Engineer: How does an antibody grip helices where hydrophobic side chains lie among acids and bases? That is the problem on ParE, a plasmid stabilization system protein from Algoriphagus.

Target: MRIHFTEEAWNSLDKTTDFYLFELDIPAFIVDKIIRELLKKVQLLVENPYLGQKEPFLSHLGKNHRRIFYMNIKIIYRIEEDELYITDFFDSRQNPSKMKS

Starting Fv: VH: DVQLQESGPSLVKPSQTLSLTCSVTGDPVNRVQWSWIRKFPGNRLEYMGYVGYRGSTYYNPSLKSRISITRDTSKNQYYLDLNSVTTEDTATYYCANGYGAYWGQGTLVTVSA VL: DIVLTQSPATLSVTPGNSVSLSCRASQSVDDDLHWYQQKSHESPRLLIKFGAIRMSGIPSRFSGSGSGTDFTLSINSVETEDFGMYFCQQEDNPPFTFGGGTKLEIK

Predicted complex (target, then binder):
């Protein structure tokens, strides 16, 4: 199963890392470790793609988006034609008004 | 479809700076970690360092003030500079992504007078 | 620095038999331990990530187990293409380190 990251997922990860670096003052080395742990979680999905729960806020899209968590970060994904698409990384402690859709 | 390719000199004189380029296709260098690893004669591997997400760097303390890893996102390349080399820096140098799934073919660099 | 000790240094095996390669860490690395194969004149090839996750395209005869300090790479029914060097690597805490390797050779 191949893994694809959308541009929206990368953009959302940028916002999350900005939140960690500048609002929470987390050292850059620790943020790098958090990113490695997120990518580890994504790799574990390859072994069990249906591990995450369905994401009800995206159900209107009809693409069966699912979610897993690492710490306070949602990893949003979908499975299409036996391929894994990572669509979002969002820390729930971040002000929702700072989200871009 | 990620591919990595090392380029640079195969021979460097002691006290000079060793400079290598890793050219990446199929994935942007401003994502995840991008690493340099070297293999000495005798099959010993050493993790040299990385350039990480958003441009953070980490260097092996054994290389501390001699190493610099940088990137150019417009060329999709990242670089190794190792200053003040000695014959003990003779090794095969690899670039690799932080996921570890993709490695370049390696380039042998010999340091000798 | 986290020292990874691989044993044995050399492992001689007849094709068709099964083997286990050991990697022991000087302190816990959780499951941030990876296994590489390197044949002569080739780049390292990632076999197992995070202690037990087999990478795409790696034959099912390869498996990884363990966590913390003790890790094992198992090869069921070794094939002639499996001979070469095997390295473990930790990514739990910088500096990231490699083991000294195990040479798998024909008996």
């Amino acid at each position: 199963m191949r893994i694809h990251f959308t541009e929206e997922a990368w953009n959302s990860l940028d916002k999350t890392t900005d939140f960690y670096l500048f609002e929470l003052d987390i050292p850059a080395f620790i943020v790098d470790k958090i990113i490695r742990e997120l990518l580890k979680k994504v790799q574990l999905l390859v072994e069990n793609p249906y591990l995450g729960q369905k994401e009800p806020f995206l159900s209107h899209l009809g693409k069966n988006h699912r979610r897993i968590f690492y710490m306070n970060i949602k990893i949003i994904y979908r499975i299409e034609e036996d391929e894994l698409y990572i669509t979002d990384f969002f820390d729930s402690r971040q002000n929702p008004s700072k989200m871009k859709s | 479809d990620v591919q990595l390719q090392e380029s640079g000199p195969s021979l460097v004189k002691p006290s000079q700076t060793l400079s290598l380029t890793c050219s990446v296709t199929g994935d942007p260098v401003n994502r995840v970690q991008w690493s340099w690893i070297r293999k000495f004669p005798g099959n010993r591997l050493e993790y040299m360092g990385y350039v990480g997400y958003r441009g953070s760097t980490y260097y092996n303390p054994s290389l501390k003030s001699r190493i610099s890893i940088t990137r150019d996102t417009s060329k999709n390349q990242y670089y190794l500079d190792l200053n003040s080399v000695t014959t003990e820096d003779t090794a095969t140098y690899y670039c690799a992504n932080g996921y570890g799934a993709y490695w370049g073919q390696g380039t042998l660099v010999t340091v000798s007078a | 620095d986290i020292v990874l000790t691989q044993s044995p240094a050399t492992l001689s095996v007849t094709p068709g038999n099964s083997v286990s390669l050991s990697c022991r860490a000087s302190q816990s690395v959780d499951d941030d331990l990876h296994w590489y194969q390197q044949k002569s004149h080739e780049s390292p090839r990632l076999l197992i990530k995070f202690g037990a996750i087999r990478m795409s395209g790696i034959p099912s005869r390869f498996s990884g187990s363990g966590s913390g300090t003790d890790f094992t790479l198992s090869i069921n029914s070794v094939e002639t293409e499996d001979f070469g060097m095997y390295f473990c690597q930790q990514e739990d805490n910088p500096p990231f380190t490699f083991g000294g390797g195990t040479k798998l050779e024909i008996k």

Analyst: It has to cover nonpolar patches while giving nearby charges partners or water. Every structure and binding effect here comes from computation, not measurement. HC and LC mark the binder's heavy and light chains, each numbered sequentially.

Engineer: HC S56 hydrogen-bonds to target D32, and LC E91 grazes target R36. Any binding penalty from S to E at HC position 56 with E to D at LC position 91?

Analyst: None predicted, and no bonus either, so neither is kept. The binder shifts, and LC D91 forms a salt bridge with target R36, while HC E56 sits against the like-charged target D32. Gains and losses may cancel.

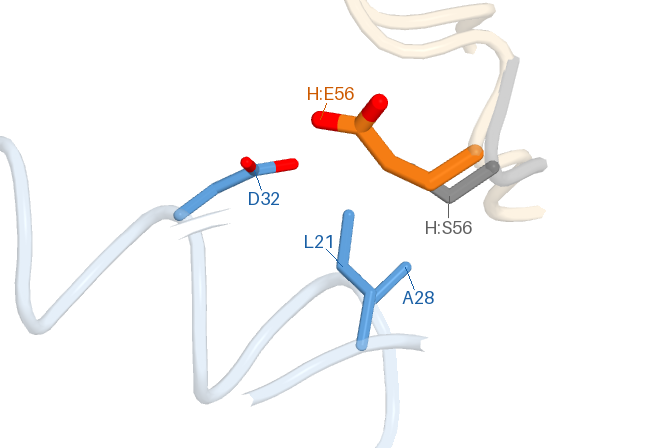
S to E at HC 56 near target L21, A28 and D32, with the old binder overlaid on the new pose (old side chain gray, new orange, target blue). Throughout, dashed lines are the polar contacts of just the one model drawn; the text follows the consensus of the predictions, so the two can differ.

Engineer: HC R54 hydrogen-bonds to target T17 and the D14 backbone, and pairs with target D18. What does R to M at HC position 54 do to complex formation?

Analyst: It is predicted to be disfavoured. No reliable pose emerges, but losing a positive charge beside two acids plausibly hurts this design.

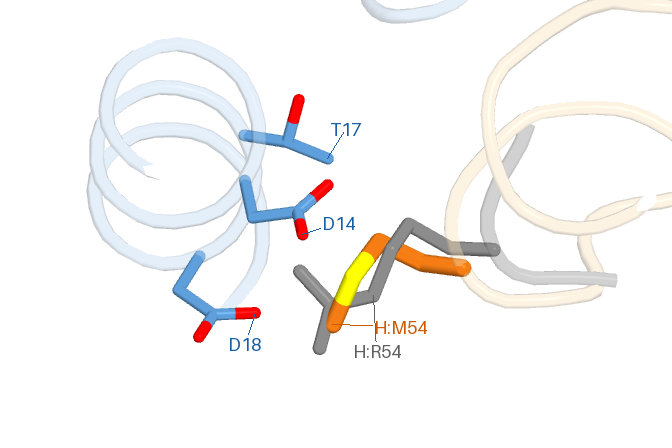
R to M at HC 54, with target D14, T17 and D18.

Engineer: HC R31 pairs with target E7 and rests on W10. HC Y53 contacts target W10, L13, T17 and I35 and hydrogen-bonds to D14. How do R to V at HC position 31 and Y to F at HC position 53 affect binding strength?

Analyst: Predicted strength decreases, and the pose is uncertain. Both mutations remove polar groups, but neither can be blamed alone.

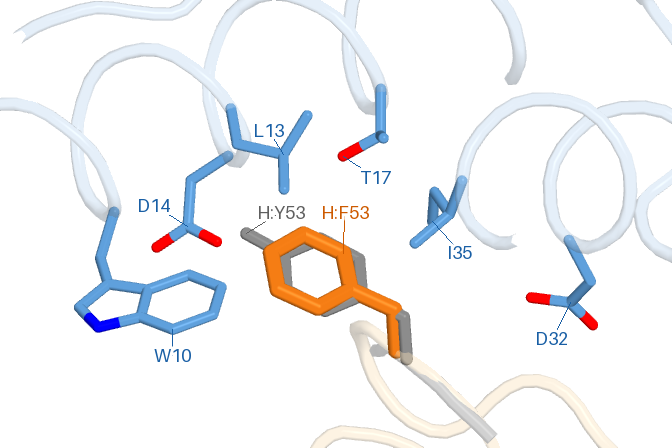
Y to F at HC 53, with target W10, L13, D14, T17, D32 and I35.

Engineer: Should R to Q at HC position 31, beside target E7 and W10, go into affinity maturation?

Analyst: Optional; modelled binding seems unaffected, and arginine stays. Glutamine makes no lasting contact, suggesting that the salt bridge to target E7 is dispensable.

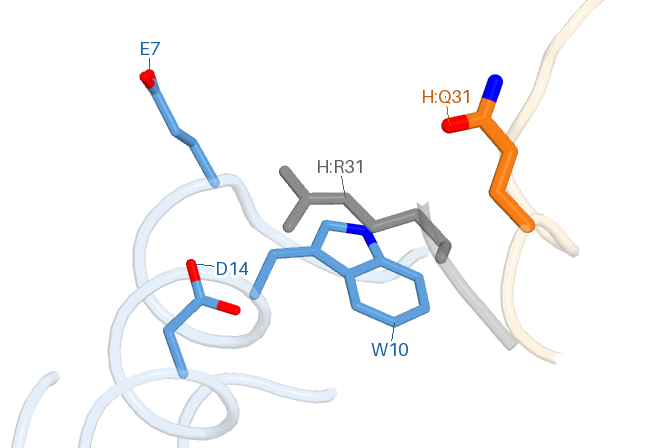
R to Q at HC 31, with target E7, W10 and D14.

Engineer: HC G52 only brushes target D32. Any penalty from G to Y at HC position 52?

Analyst: Yes, a predicted penalty. Without a trustworthy pose, I can only infer that the ring is too bulky here.

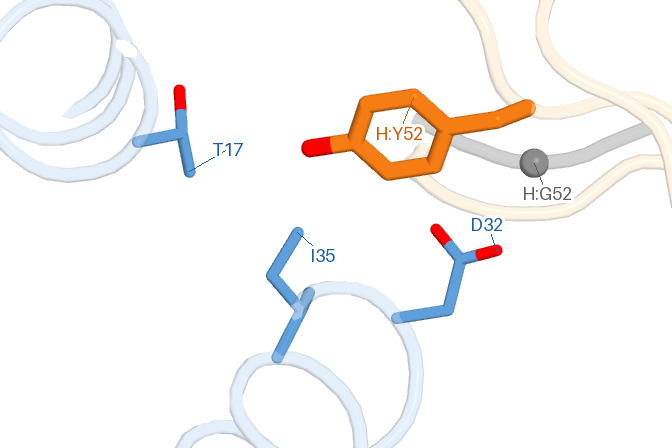
G to Y at HC 52, overlaid on the earlier pose, with target T17, D32 and I35.

Engineer: LC P94 lies against target F29. What do you predict for complex formation with P to K at LC position 94?

Analyst: It is predicted to be strongly disfavoured. The binder cannot be placed reliably, but lysine probably loosens the loop and brings charge to a nonpolar contact.

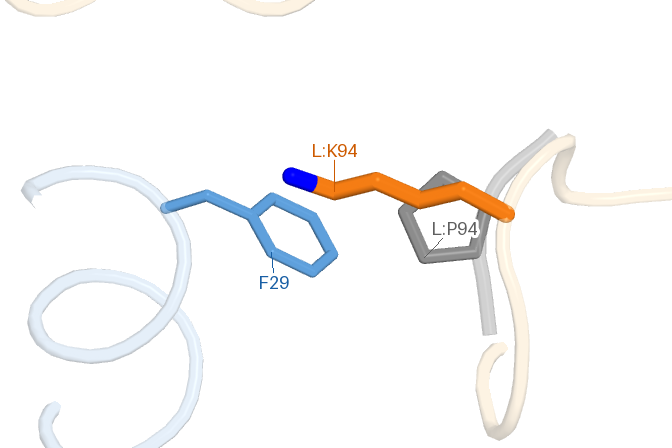
P to K at LC 94, overlaid on the earlier pose, with target F29.

Engineer: We still have the starting design, with HC S56 bonded to target D32. What is the impact of S to I at HC position 56?

Analyst: Computed binding strength increases, and this mutant becomes the running best. Isoleucine packs against target D32, while LC F50 replaces LC I53 against target L44. Nonpolar bulk may add coverage without the repulsion glutamate brings.

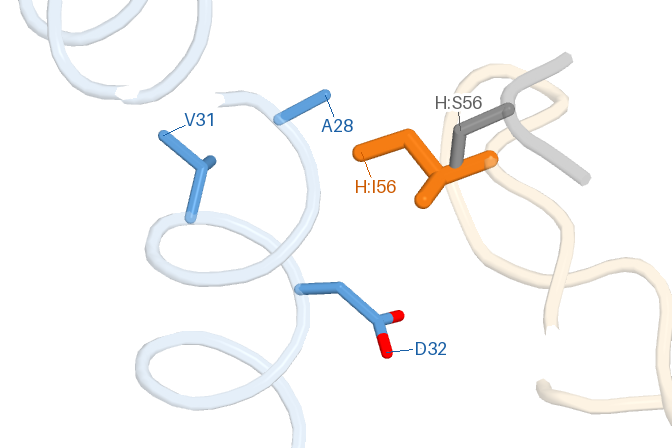
S to I at HC 56, with target A28, V31 and D32.

Engineer: HC Y53 contacts target W10, L13, D14, T17 and I35, while HC G98 has no stable partner. Should Y to Q at HC position 53 and G to Q at HC position 98 go into maturation?

Analyst: Yes; together they are predicted to boost binding, and both join the running best. HC Q53 leaves target W10 but still touches L13, T17 and I35 and hydrogen-bonds to D14. HC Q98 just grazes target L39. Keeping a donor that phenylalanine lacks may matter, though neither mutation earns separate credit.

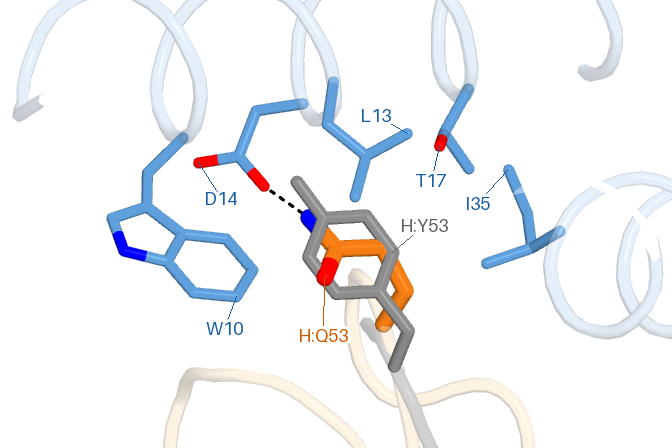
Y to Q at HC 53, with target W10, L13, D14, T17 and I35.

Engineer: HC A101 makes no persistent target contact. Any penalty from A to S at HC position 101?

Analyst: None expected, nor any bonus. Serine also finds no target partner, so alanine stays.

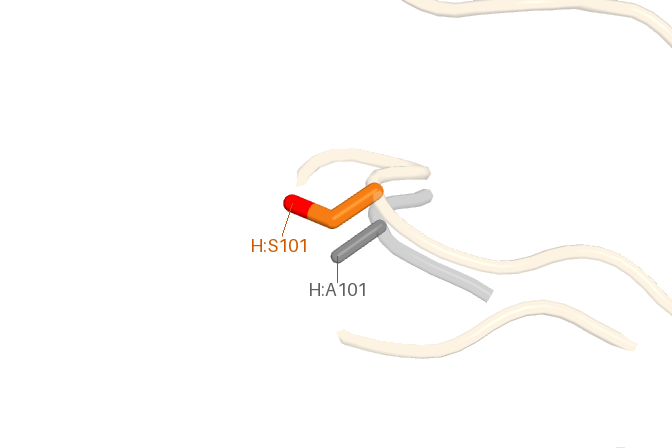
A to S at HC 101, with no target residue close enough to draw.

Engineer: HC G52 now lacks a steady partner, and HC Y99 touches target Q43. How does complex formation respond to G to N at HC position 52 with Y to W at HC position 99?

Analyst: It is predicted to be unaffected, and neither is kept. HC N52 hydrogen-bonds to target D32, and HC W99 covers target L39, K40 and Q43. However, HC Q53 loses its target L13 contact and D14 bond, perhaps offsetting those gains.

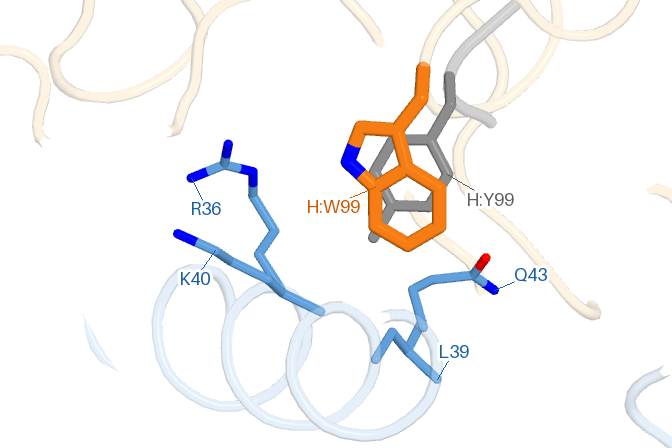
Y to W at HC 99, with target R36, L39, K40 and Q43.

Engineer: HC R54 lies along target D14 and T17 and pairs with D18, while HC Y99 still meets target Q43. What is the impact of R to M at HC position 54 with Y to W at HC position 99?

Analyst: Modelled binding strength is about the same, so the running best stands. Methionine loses the salt bridge but still touches target D14 and T17, and tryptophan again adds target L39 and K40. Either tryptophan or the mutations already adopted may cushion methionine's earlier cost.

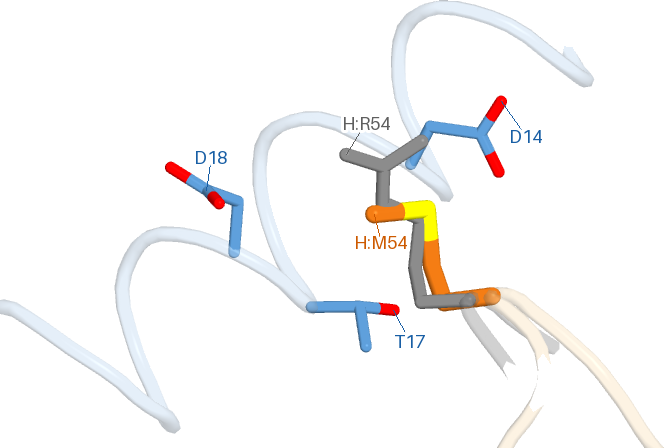
R to M at HC 54, with target D14, T17 and D18.

Engineer: LC F50 spans target K40, Q43 and L44. Should F to S at LC position 50 go into maturation?

Analyst: No; it is predicted to undermine binding severely. There is no dependable pose, but serine is probably too small and polar to replace the ring's broad face.

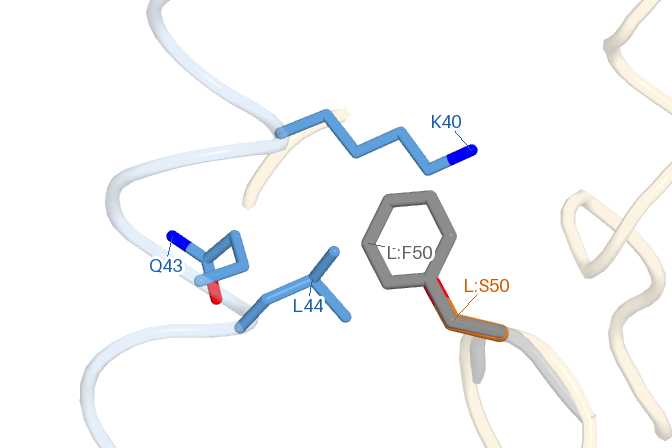
F to S at LC 50, overlaid on the earlier pose, with target K40, Q43 and L44.

Engineer: Framework residue LC K49 hydrogen-bonds to target Q43. Any penalty from K to H at LC position 49?

Analyst: Yes, a computed penalty. Histidine touches target Q43 without that bond, perhaps for lack of reach, and HC Y50 loses its bond to target R36. Lysine stays.

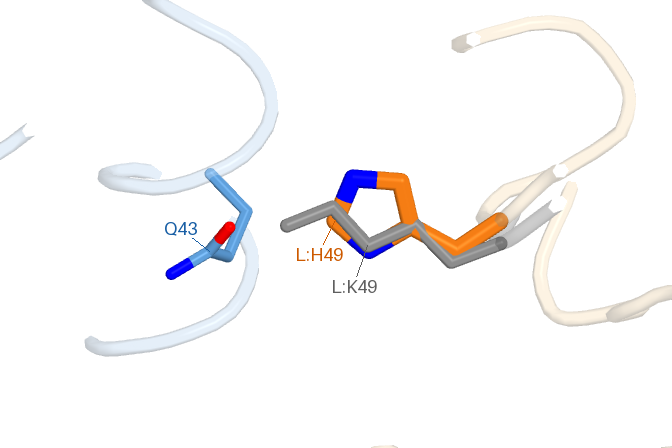
K to H at LC 49, with target Q43.

Engineer: HC Y58 has no consistent target contact. What does Y to I at HC position 58 do to complex formation?

Analyst: It is predicted to be favoured, making this mutant the running best. Isoleucine settles against target F29 and D32, as HC I56 leaves D32. LC E91 gains a backbone hydrogen bond with target R36, and LC D92 gains one, plus a salt bridge, with target K33. The compact branched chain may let the loops seat better.

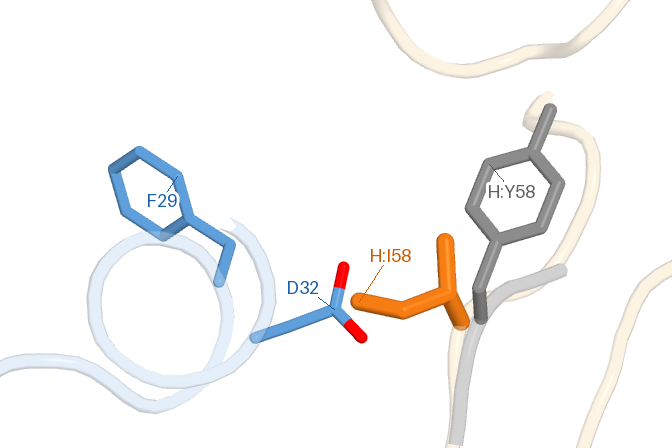
Y to I at HC 58, with target F29 and D32.

Engineer: LC D32 pairs with target K40 but sits near the like-charged target E37. How does D to N at LC position 32 affect binding strength?

Analyst: Predicted strength is essentially unchanged, so aspartate stays. Asparagine hydrogen-bonds to target K40, and relief from repulsion may balance the lost salt bridge.

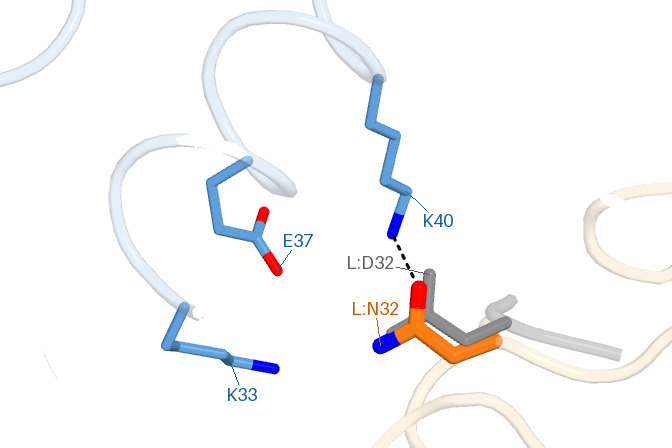
D to N at LC 32, with target K33, E37 and K40.

Engineer: Which design is best overall?

Analyst: The one carrying HC Q53, I56, I58 and Q98, with the light chain unchanged. Its interface is confidently modelled, and it is predicted to bind far better than the start.

Its sequence: VH: DVQLQESGPSLVKPSQTLSLTCSVTGDPVNRVQWSWIRKFPGNRLEYMGYVGQRGITIYNPSLKSRISITRDTSKNQYYLDLNSVTTEDTATYYCANQYGAYWGQGTLVTVSA VL: DIVLTQSPATLSVTPGNSVSLSCRASQSVDDDLHWYQQKSHESPRLLIKFGAIRMSGIPSRFSGSGSGTDFTLSINSVETEDFGMYFCQQEDNPPFTFGGGTKLEIK

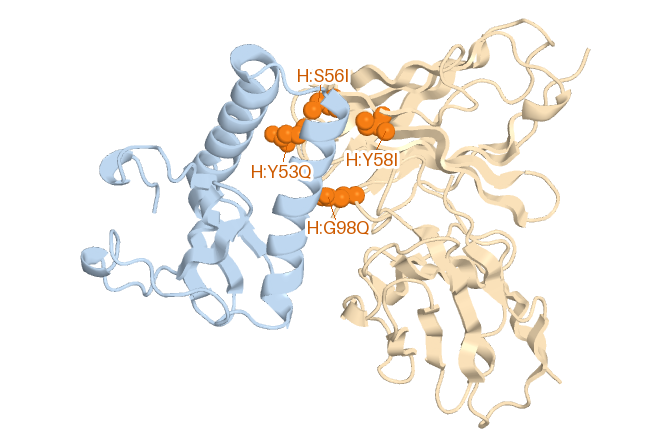
The final complex, with the target pale blue, the binder pale orange and the changed side chains as orange spheres.

Engineer: So what does this target want from a binder?

Analyst: The predictions favour branched nonpolar side chains at HC 56, against target L21 and V31, and at HC 58, against target F29 and D32. They favour a hydrogen-bond donor at HC 53 facing target D14, with glutamine's gain seen only alongside HC Q98. Arginine is the safer choice at HC 54, beside target D14 and D18.

On the light chain, they favour keeping the ring of LC F50 over target K40 and Q43, the long donor LC K49 for target Q43, and proline at LC 94. HC 31, HC 101 and LC 32 appear to tolerate the neutral polar replacements tried. The predictions argue against tyrosine at HC 52, histidine at LC 49, and HC V31 paired with HC F53, and most strongly against serine at LC 50 or lysine at LC 94.